Engineer: The target is the ATP synthase epsilon chain from Actinomycetota: MAAAPMHIEVVSAESHVLSADVTEVYARSVEGEIGILAGHQPAVIALDIAPVRVVLADGTSQRIAVHRGTLFVDQEGQVILLADIAELESEIDPERARKKRADLEQRLEQGEDELLRASLAKQNVRLQVVDDAPTADA

The starting nanobody, numbered sequentially along the chain: QVQLQESGGGLVQAGGSLRLSCAASGTISNILLYGWYRQAPGKEREFVATIFKNGLIFYADSVKGRFTISRDNAKNTVYLQMNSLKPEDTAVYYCAVVVYGSGPRLYWGQGTQVTVSS

A model of the two together, with the target as the first chain:
């Protein structure tokens, strides 16, 4: 008998970001990368600032820029991701993220600043989600 | 909409105990989880404890064995019993609730200050 699919709810303080039946969840914890499949042991996982990728029940994939949060997995396949900020790939403007990253990198050359580094990490995860790495000079 | 009201915070000596309460009111149809988070000055909000609709409980490693989460479903209330308090536990403690209404929503309380003196 096949295991029931998992169900994920991705929720930030400002909005409900995603509710979907999924077969796989991939995330980066503060201790390393983790994959959640059906039948995973119950867990609480502190997330880093990194992409989360989910595979939907229909086989398509979605990527989510996550800015620190907590991932909960229960024994019944319910997955809940509570994040400070979570953005779907489709909600991210790559040009704006590149401009913000360039500005933040320039400002950090003027001096170390923890808030600027946090803002830069935010732009980096946005760009990782949309696969918008800097183009090689060529 | 849902309103959350925390209570029970205060000043306590190291080694002491406090019990936090958070009552949820408003349009409440289906609570997925209750949680407690905390935020110390200059730090990011961090997970403390959660209890799922099905009764599954998680704790942060830093509070395991000292803190106990519980709930009263009839009163839509979650509790945090905090024993063996340390100065490191000093923070504003926030109640969090995820509720299904027209879709899942995360609600936060205003927070209650817990101060543990050495």
């Amino acid at each position: 008998m096949a295991a029931a699919p998992m169900h994920i709810e991705v929720v930030s303080a400002e909005s409900h970001v995603l509710s979907a039946d999924v077969t796989e969840v991939y995330a980066r914890s503060v201790e390393g990368e983790i994959g959640i499949l059906a039948g995973h042991q119950p867990a609480v996982i502190a997330l880093d600032i990194a992409p989360v990728r989910v595979v939907l029940a229909d086989g398509t994939s979605q990527r989510i820029a996550v800015h620190r949060g907590t991932l909960f997995v229960d024994q019944e396949g319910q997955v809940i991701l509570l994040a400070d900020i979570a953005e779907l790939e489709s909600e991210i403007d790559p040009e704006r993220a590149r401009k913000k990253r360039a500005d933040l990198e320039q400002r950090l050359e003027q001096g170390e600043d923890e808030l600027l580094r946090a803002s830069l990490a935010k732009q980096n995860v946005r760009l990782q989600v949309v696969d918008d790495a800097p183009t090689a000079d060529a | 909409q849902v309103q959350l009201q925390e209570s029970g915070g205060g000043l306590v000596q190291a080694g002491g105990s406090l019990r936090l309460s958070c009552a949820a009111s408003g349009t409440i149809s289906n609570i997925l989880l209750y949680g407690w988070y905390r935020q110390a000055p200059g730090k990011e909000r961090e997970f403390v404890a959660t209890i799922f609709k099905n009764g599954l409980i998680f704790y942060a490693d830093s509070v395991k064995g000292r803190f106990t989460i519980s709930r009263d479903n009839a009163k839509n209330t979650v509790y945090l019993q905090m024993n063996s308090l340390k100065p490191e536990d000093t923070a504003v403690y926030y109640c969090a609730v995820v509720v299904y209404g027209s879709g899942p929503r995360l609600y936060w309380g205003q927070g209650t200050q817990v101060t543990v003196s050495s």

Analyst: Every structure and outcome here comes from computer prediction, with nothing measured in a lab.

Engineer: The first trial changes the binder's tyrosine 100 to lysine, in CDR3. What happens?

Analyst: Tyr100 lies against target Glu9 and hydrogen-bonds to it. The calculation favors the replacement, so it is carried forward. Lys100 forms a salt bridge with that glutamate, suggesting that a positive charge suits this acidic spot. Binder Leu33 also gains contact with target Phe72.

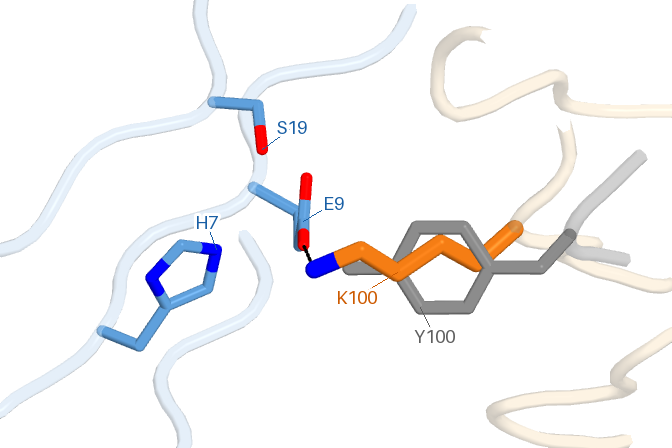
Tyrosine 100 to lysine near target His7, Glu9 and Ser19, with the old side chain gray, the new one orange and target residues blue. Only one of the repeated predictions is pictured each time, with dashes for its possible hydrogen bonds; the text counts only contacts that most of the models share.

Engineer: What about threonine 50 to tryptophan and asparagine 54 to histidine in CDR2, with proline 104 to phenylalanine in CDR3?

Analyst: Thr50 touches target Phe72, Asn54 hydrogen-bonds to target Asp74, and Pro104 rests on target Glu9, Val11, His16 and Ser19. The set is strongly disfavored. No reliable binding arrangement emerges. The larger rings may crowd the interface, but this trial cannot single one out.

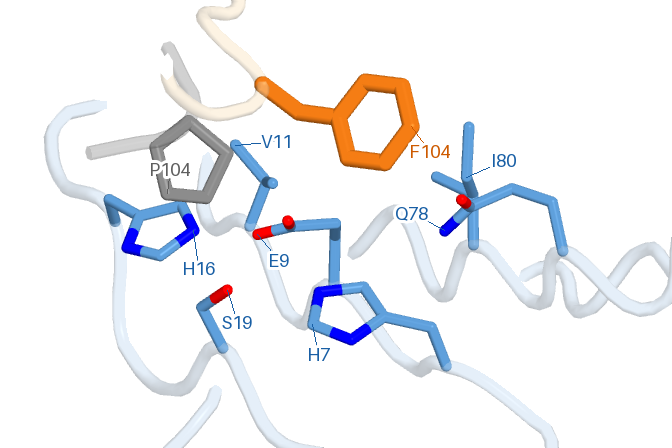
Proline 104 to phenylalanine near target Glu9, Val11, His16 and Ser19.

Engineer: And phenylalanine 58 to asparagine in CDR2, with proline 104 to isoleucine and arginine 105 to lysine in CDR3?

Analyst: Phe58 covers target Pro42, Ala43, Val44 and Phe72, Pro104 sits as before, and Arg105 grazes target Val11. The calculation heavily disfavors the combination and cannot place the binder with confidence. Removing an aromatic ring from a hydrophobic patch could contribute, as could either other replacement.

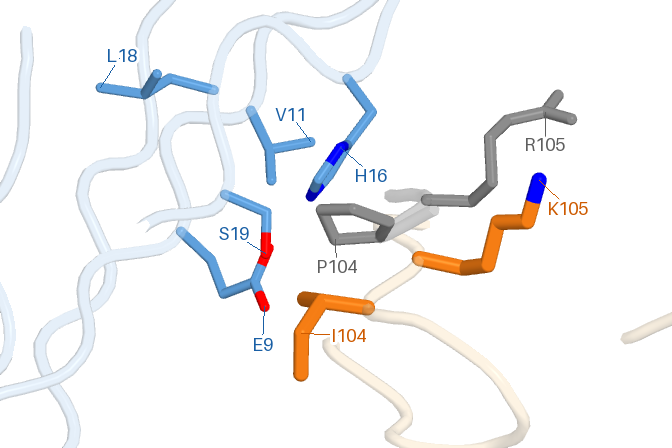
Proline 104 to isoleucine and arginine 105 to lysine near target Glu9, Val11 and His16.

Engineer: How does leucine 106 to alanine fare, in CDR3?

Analyst: Leu106 contacts target Val11, Ser12, Ala13 and Leu82. Alanine is favored and joins Lys100 in the best design so far. It touches only target Val11, but binder Arg45 gains a salt bridge with target Asp84, while binder Phe52 and Val98 reach target Val73 and Ile80, respectively. A smaller side chain probably lets the surrounding surfaces settle together.

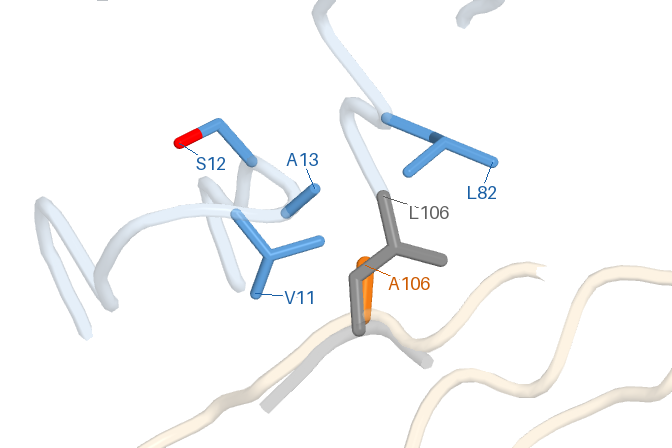
Leucine 106 to alanine near target Val11, Ser12, Ala13 and Leu82.

Engineer: What does asparagine 54 to histidine do alone?

Analyst: Asn54 has its hydrogen bond to target Asp74. The calculation is about indifferent, so asparagine stays. His54 bonds to target Glu76 instead, perhaps trading one acidic partner for another. The salt bridge from binder Lys100 also disappears, without evident net cost.

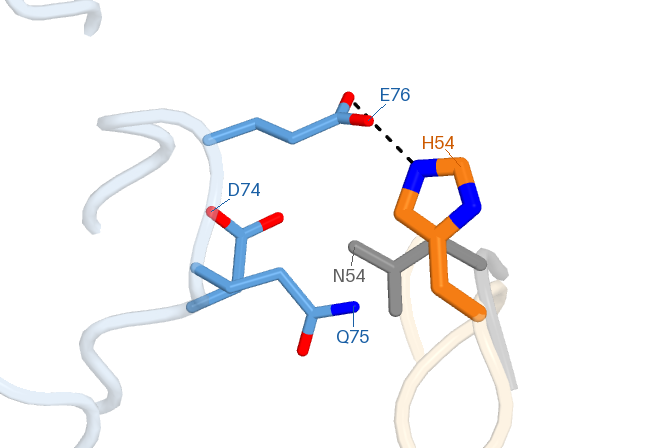
Asparagine 54 to histidine near target Asp74, Gln75 and Glu76.

Engineer: Suppose CDR2 takes phenylalanine 52 to aspartate and leucine 56 to isoleucine, alongside alanine 106 to lysine?

Analyst: Phe52 lies across target Phe72, Val73 and Asp74, Leu56 meets target Pro42 and Asp74, and Ala106 touches target Val11. This trial is disfavored by a wide margin. The binder shifts, Asp52 sits near the likewise negative target Asp74, and neither Ile56 nor Lys106 holds a lasting contact. Repulsion and lost packing plausibly outweigh new salt bridges from binder Lys53 to target Asp74 and Glu76.

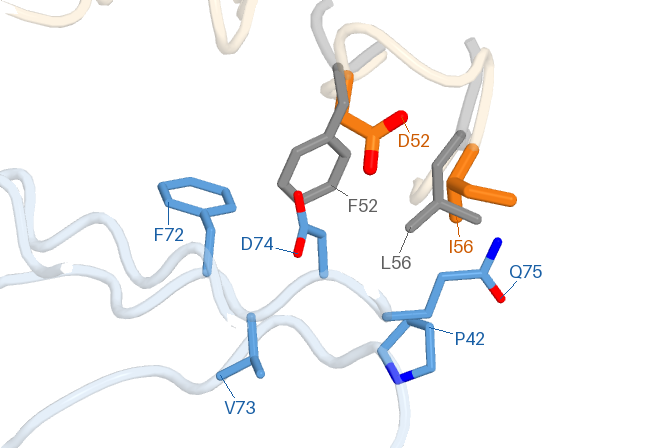
Phenylalanine 52 to aspartate and leucine 56 to isoleucine near target Pro42, Phe72 and Asp74.

Engineer: Next is leucine 33 to methionine in CDR1, with asparagine 54 to isoleucine and lysine 100 to tyrosine.

Analyst: Leu33 sits against target Phe72 and Ile80, and Asn54 bonds to target Asp74. Lys100 pairs with target Glu9 and hydrogen-bonds to target His7. The calculation strongly disfavors these replacements. Met33 keeps the same partners, but Ile54 lies against target Asp74 and Gln75 without the hydrogen bond, and Tyr100 only brushes target Glu9. The lost polar interactions may matter, though the causes cannot be separated.

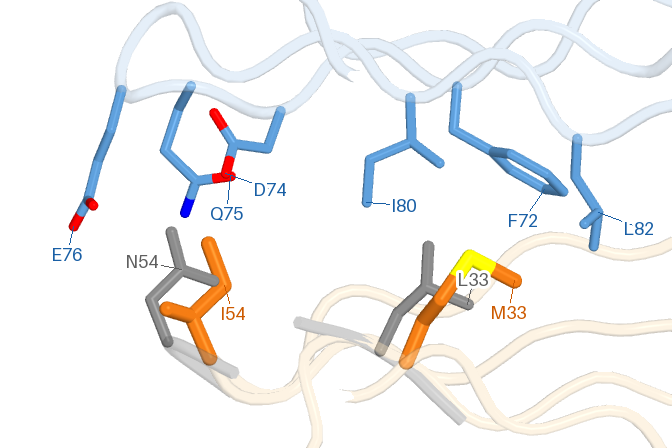
Asparagine 54 to isoleucine and leucine 33 to methionine near target Phe72, Asp74, Gln75 and Ile80.

Engineer: What about alanine 106 to methionine?

Analyst: Ala106 contacts just target Val11. Methionine is sharply disfavored. It also reaches target Leu82, but binder Tyr37 loses that residue and binder Phe52 loses target Val73. As with leucine, a long side chain here seems to compromise the fit elsewhere.

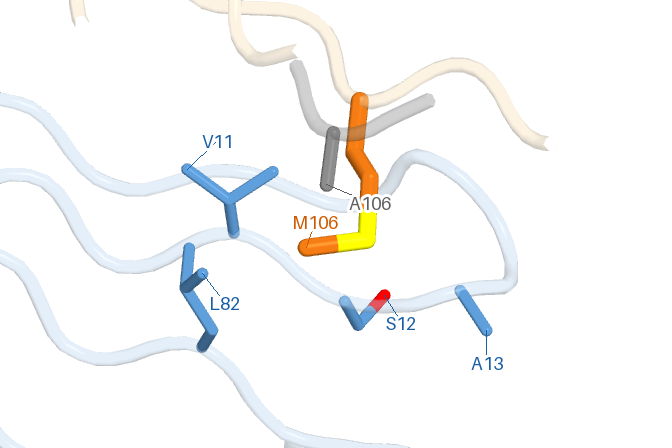
Alanine 106 to methionine near target Val11 and Leu82.

Engineer: And phenylalanine 58 to tryptophan, lysine 100 to asparagine and arginine 105 to serine together?

Analyst: Phe58 covers target Pro42, Ala43 and Val44, Lys100 engages target His7 and Glu9, and Arg105 skims target Val11. The set is neither favored nor disfavored, and is not kept. Trp58 covers the same patch, Asn100 hydrogen-bonds to target Glu9, and Ser105 remains peripheral. Each may be an adequate substitute, or gains and losses may cancel.

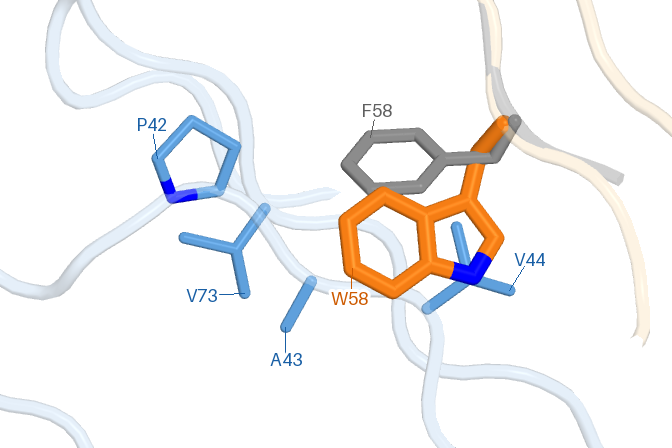
Phenylalanine 58 to tryptophan near target Pro42, Ala43 and Val44.

Engineer: How about leucine 33 to alanine, asparagine 54 to serine and proline 104 to leucine?

Analyst: Leu33 meets target Phe72 and Ile80, Asn54 bonds to target Asp74, and Pro104 now rests on target Glu9, Val11 and Ser19. The combination is heavily disfavored. Its placement is too uncertain for contacts to explain why.

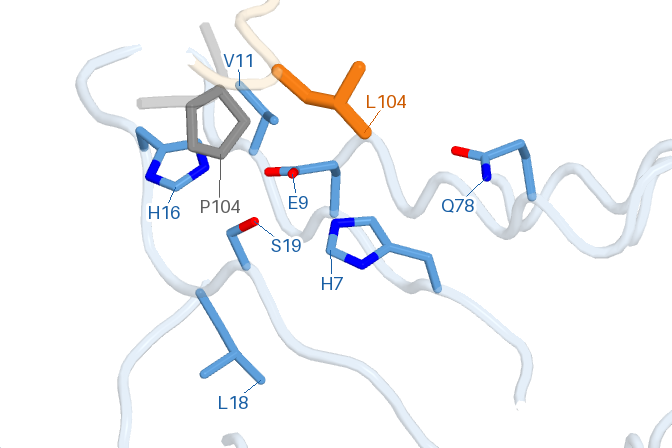
Proline 104 to leucine near target His7, Glu9, Val11 and Ser19.

Engineer: What happens with only proline 104 to leucine?

Analyst: Pro104 starts on target Glu9, Val11 and Ser19. The calculation disfavors leucine, though less severely than the preceding combination. Leu104 trades target Ser19 for Ile80, while binder Leu33 loses target Ile80 and binder Tyr37 loses target Leu82. A bulky hydrophobic group here may disturb neighboring packing.

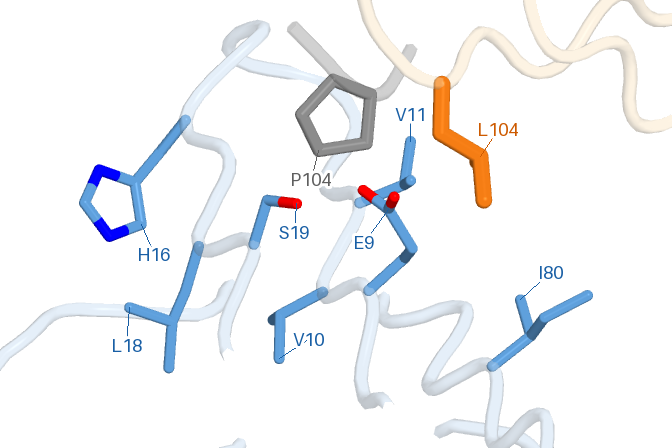
Proline 104 to leucine near target Glu9, Val11 and Ile80.

Engineer: And proline 104 to histidine?

Analyst: The proline has those same contacts. The outcome is essentially unchanged, and proline stays. His104 hydrogen-bonds to target Glu9, so size alone cannot explain the leucine result. A larger residue may be acceptable if it offers the glutamate a polar partner.

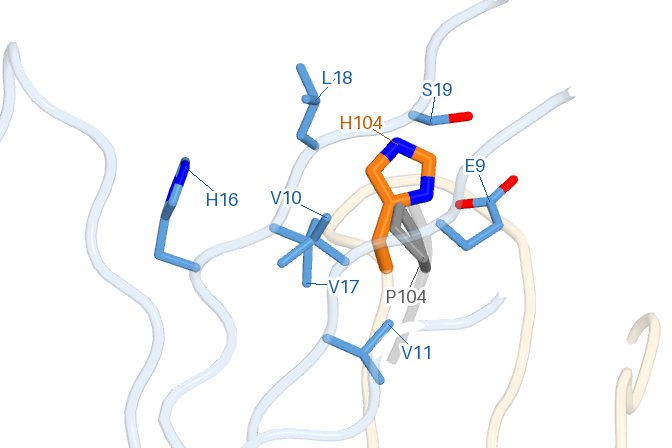
Proline 104 to histidine near target Glu9, Val11 and His16.

Engineer: What does leucine 33 to valine do?

Analyst: Leu33 spans target Phe72 and Ile80. Valine is strongly disfavored by the calculation. It loses the phenylalanine and scarcely reaches the isoleucine, suggesting that this position needs length as well as hydrophobicity. That could also apply to the earlier combination containing Ala33.

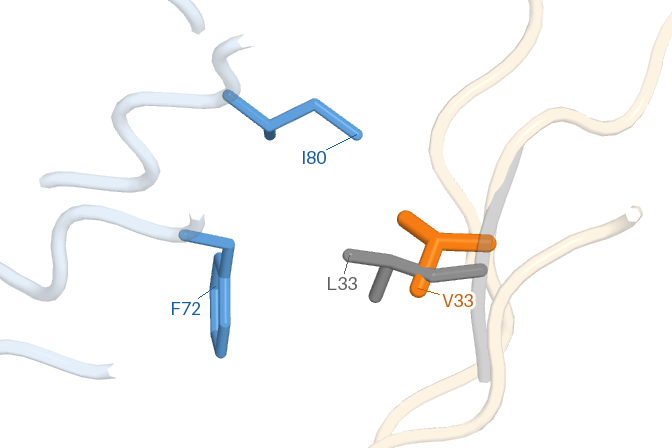
Leucine 33 to valine near target Phe72 and Ile80.

Engineer: How does asparagine 54 to serine fare by itself?

Analyst: Asn54 hydrogen-bonds to target Asp74. The calculation has no clear preference, so asparagine remains. Ser54 makes the same bond, and its hydroxyl apparently serves about as well as the amide.

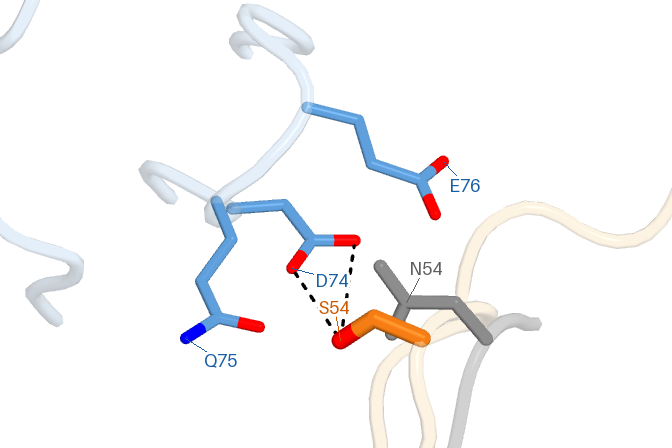
Asparagine 54 to serine near target Asp74, Gln75 and Glu76.

Engineer: What about glycine 101 to asparagine, serine 102 to glycine and proline 104 to alanine, all in CDR3?

Analyst: Gly101 and Ser102 have no consistent target partners, while Pro104 lies on target Glu9, Val11 and Ser19. The calculation favors the set, and all three enter the best design so far. Asn101 stays free, Gly102 grazes target Glu9, and Ala104 lies against that glutamate and makes a backbone hydrogen bond to it. Binder Ala106 gains a backbone-to-backbone bond with target Glu14, and framework Trp108 bonds to the backbone of target Ala13. The loop probably adopts a more complementary shape, though no single replacement can take the credit.

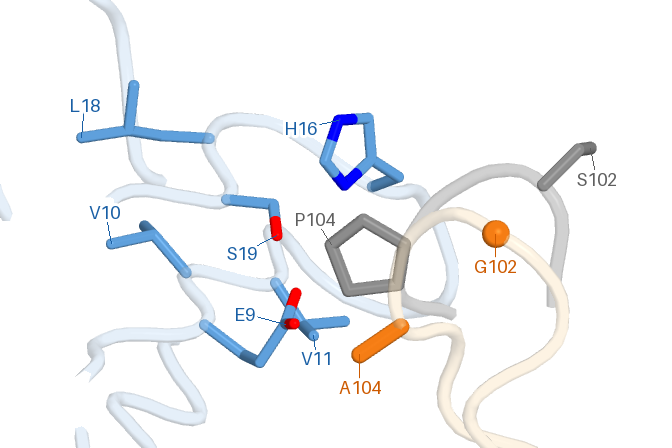
Proline 104 to alanine and serine 102 to glycine near target Glu9, Val11 and Ser19.

Engineer: And threonine 50 to aspartate, in CDR2?

Analyst: Thr50 touches target Phe72. This replacement is strongly disfavored. Asp50 still meets the ring, but the hydrogen bonds from binder Ala106 and Trp108 vanish. Burying a charge against a hydrophobic surface is likely costly, although the local contact does not explain those losses elsewhere.

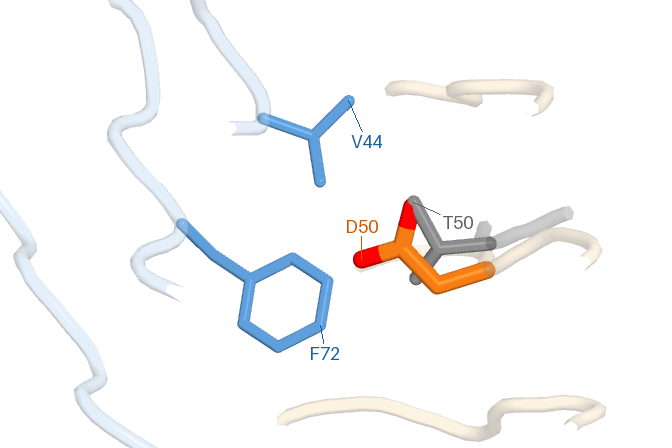
Threonine 50 to aspartate near target Val44 and Phe72.

Engineer: Which design is best overall?

Analyst: It combines tyrosine 100 to lysine, glycine 101 to asparagine, serine 102 to glycine, proline 104 to alanine and leucine 106 to alanine. The calculation strongly favors it over the start and predicts its interface confidently.

Its sequence is: QVQLQESGGGLVQAGGSLRLSCAASGTISNILLYGWYRQAPGKEREFVATIFKNGLIFYADSVKGRFTISRDNAKNTVYLQMNSLKPEDTAVYYCAVVVKNGGARAYWGQGTQVTVSS

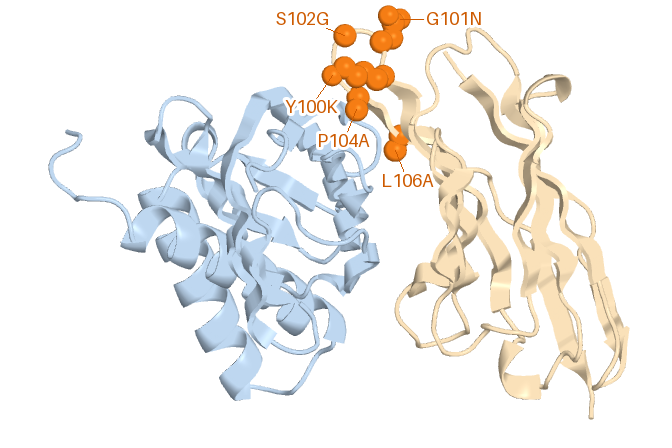
The whole final complex, with the target pale blue, the binder pale orange and side chains that differ from the start as orange spheres.

Engineer: What does this target want from a binder?

Analyst: The predictions favor hydrophobic cover over target Pro42, Val44, Phe72, Ile80 and Leu82, supplied mainly by binder Leu33, Tyr37, Phe47, Phe52 and Phe58. Binder position 33 appears to need leucine's reach, and position 50 does best with threonine among the residues tried. Keeping aromatics at 52 and 58 looks sensible, though that evidence comes from combined replacements.

Around that patch, they favor polar partners for the target's acids: lysine over tyrosine at binder position 100, facing target Glu9, and a hydrogen-bonding residue at 54, where asparagine, serine and histidine fare alike. Framework Glu44 and Arg45 add salt bridges to target Arg68 and Asp84. In CDR3, they favor a small residue at 106 and a loop whose backbone can bond to the target.

They disfavor shortening binder Leu33, aspartate beside target Phe72, long side chains at binder position 106 and bulky hydrophobic ones at 104.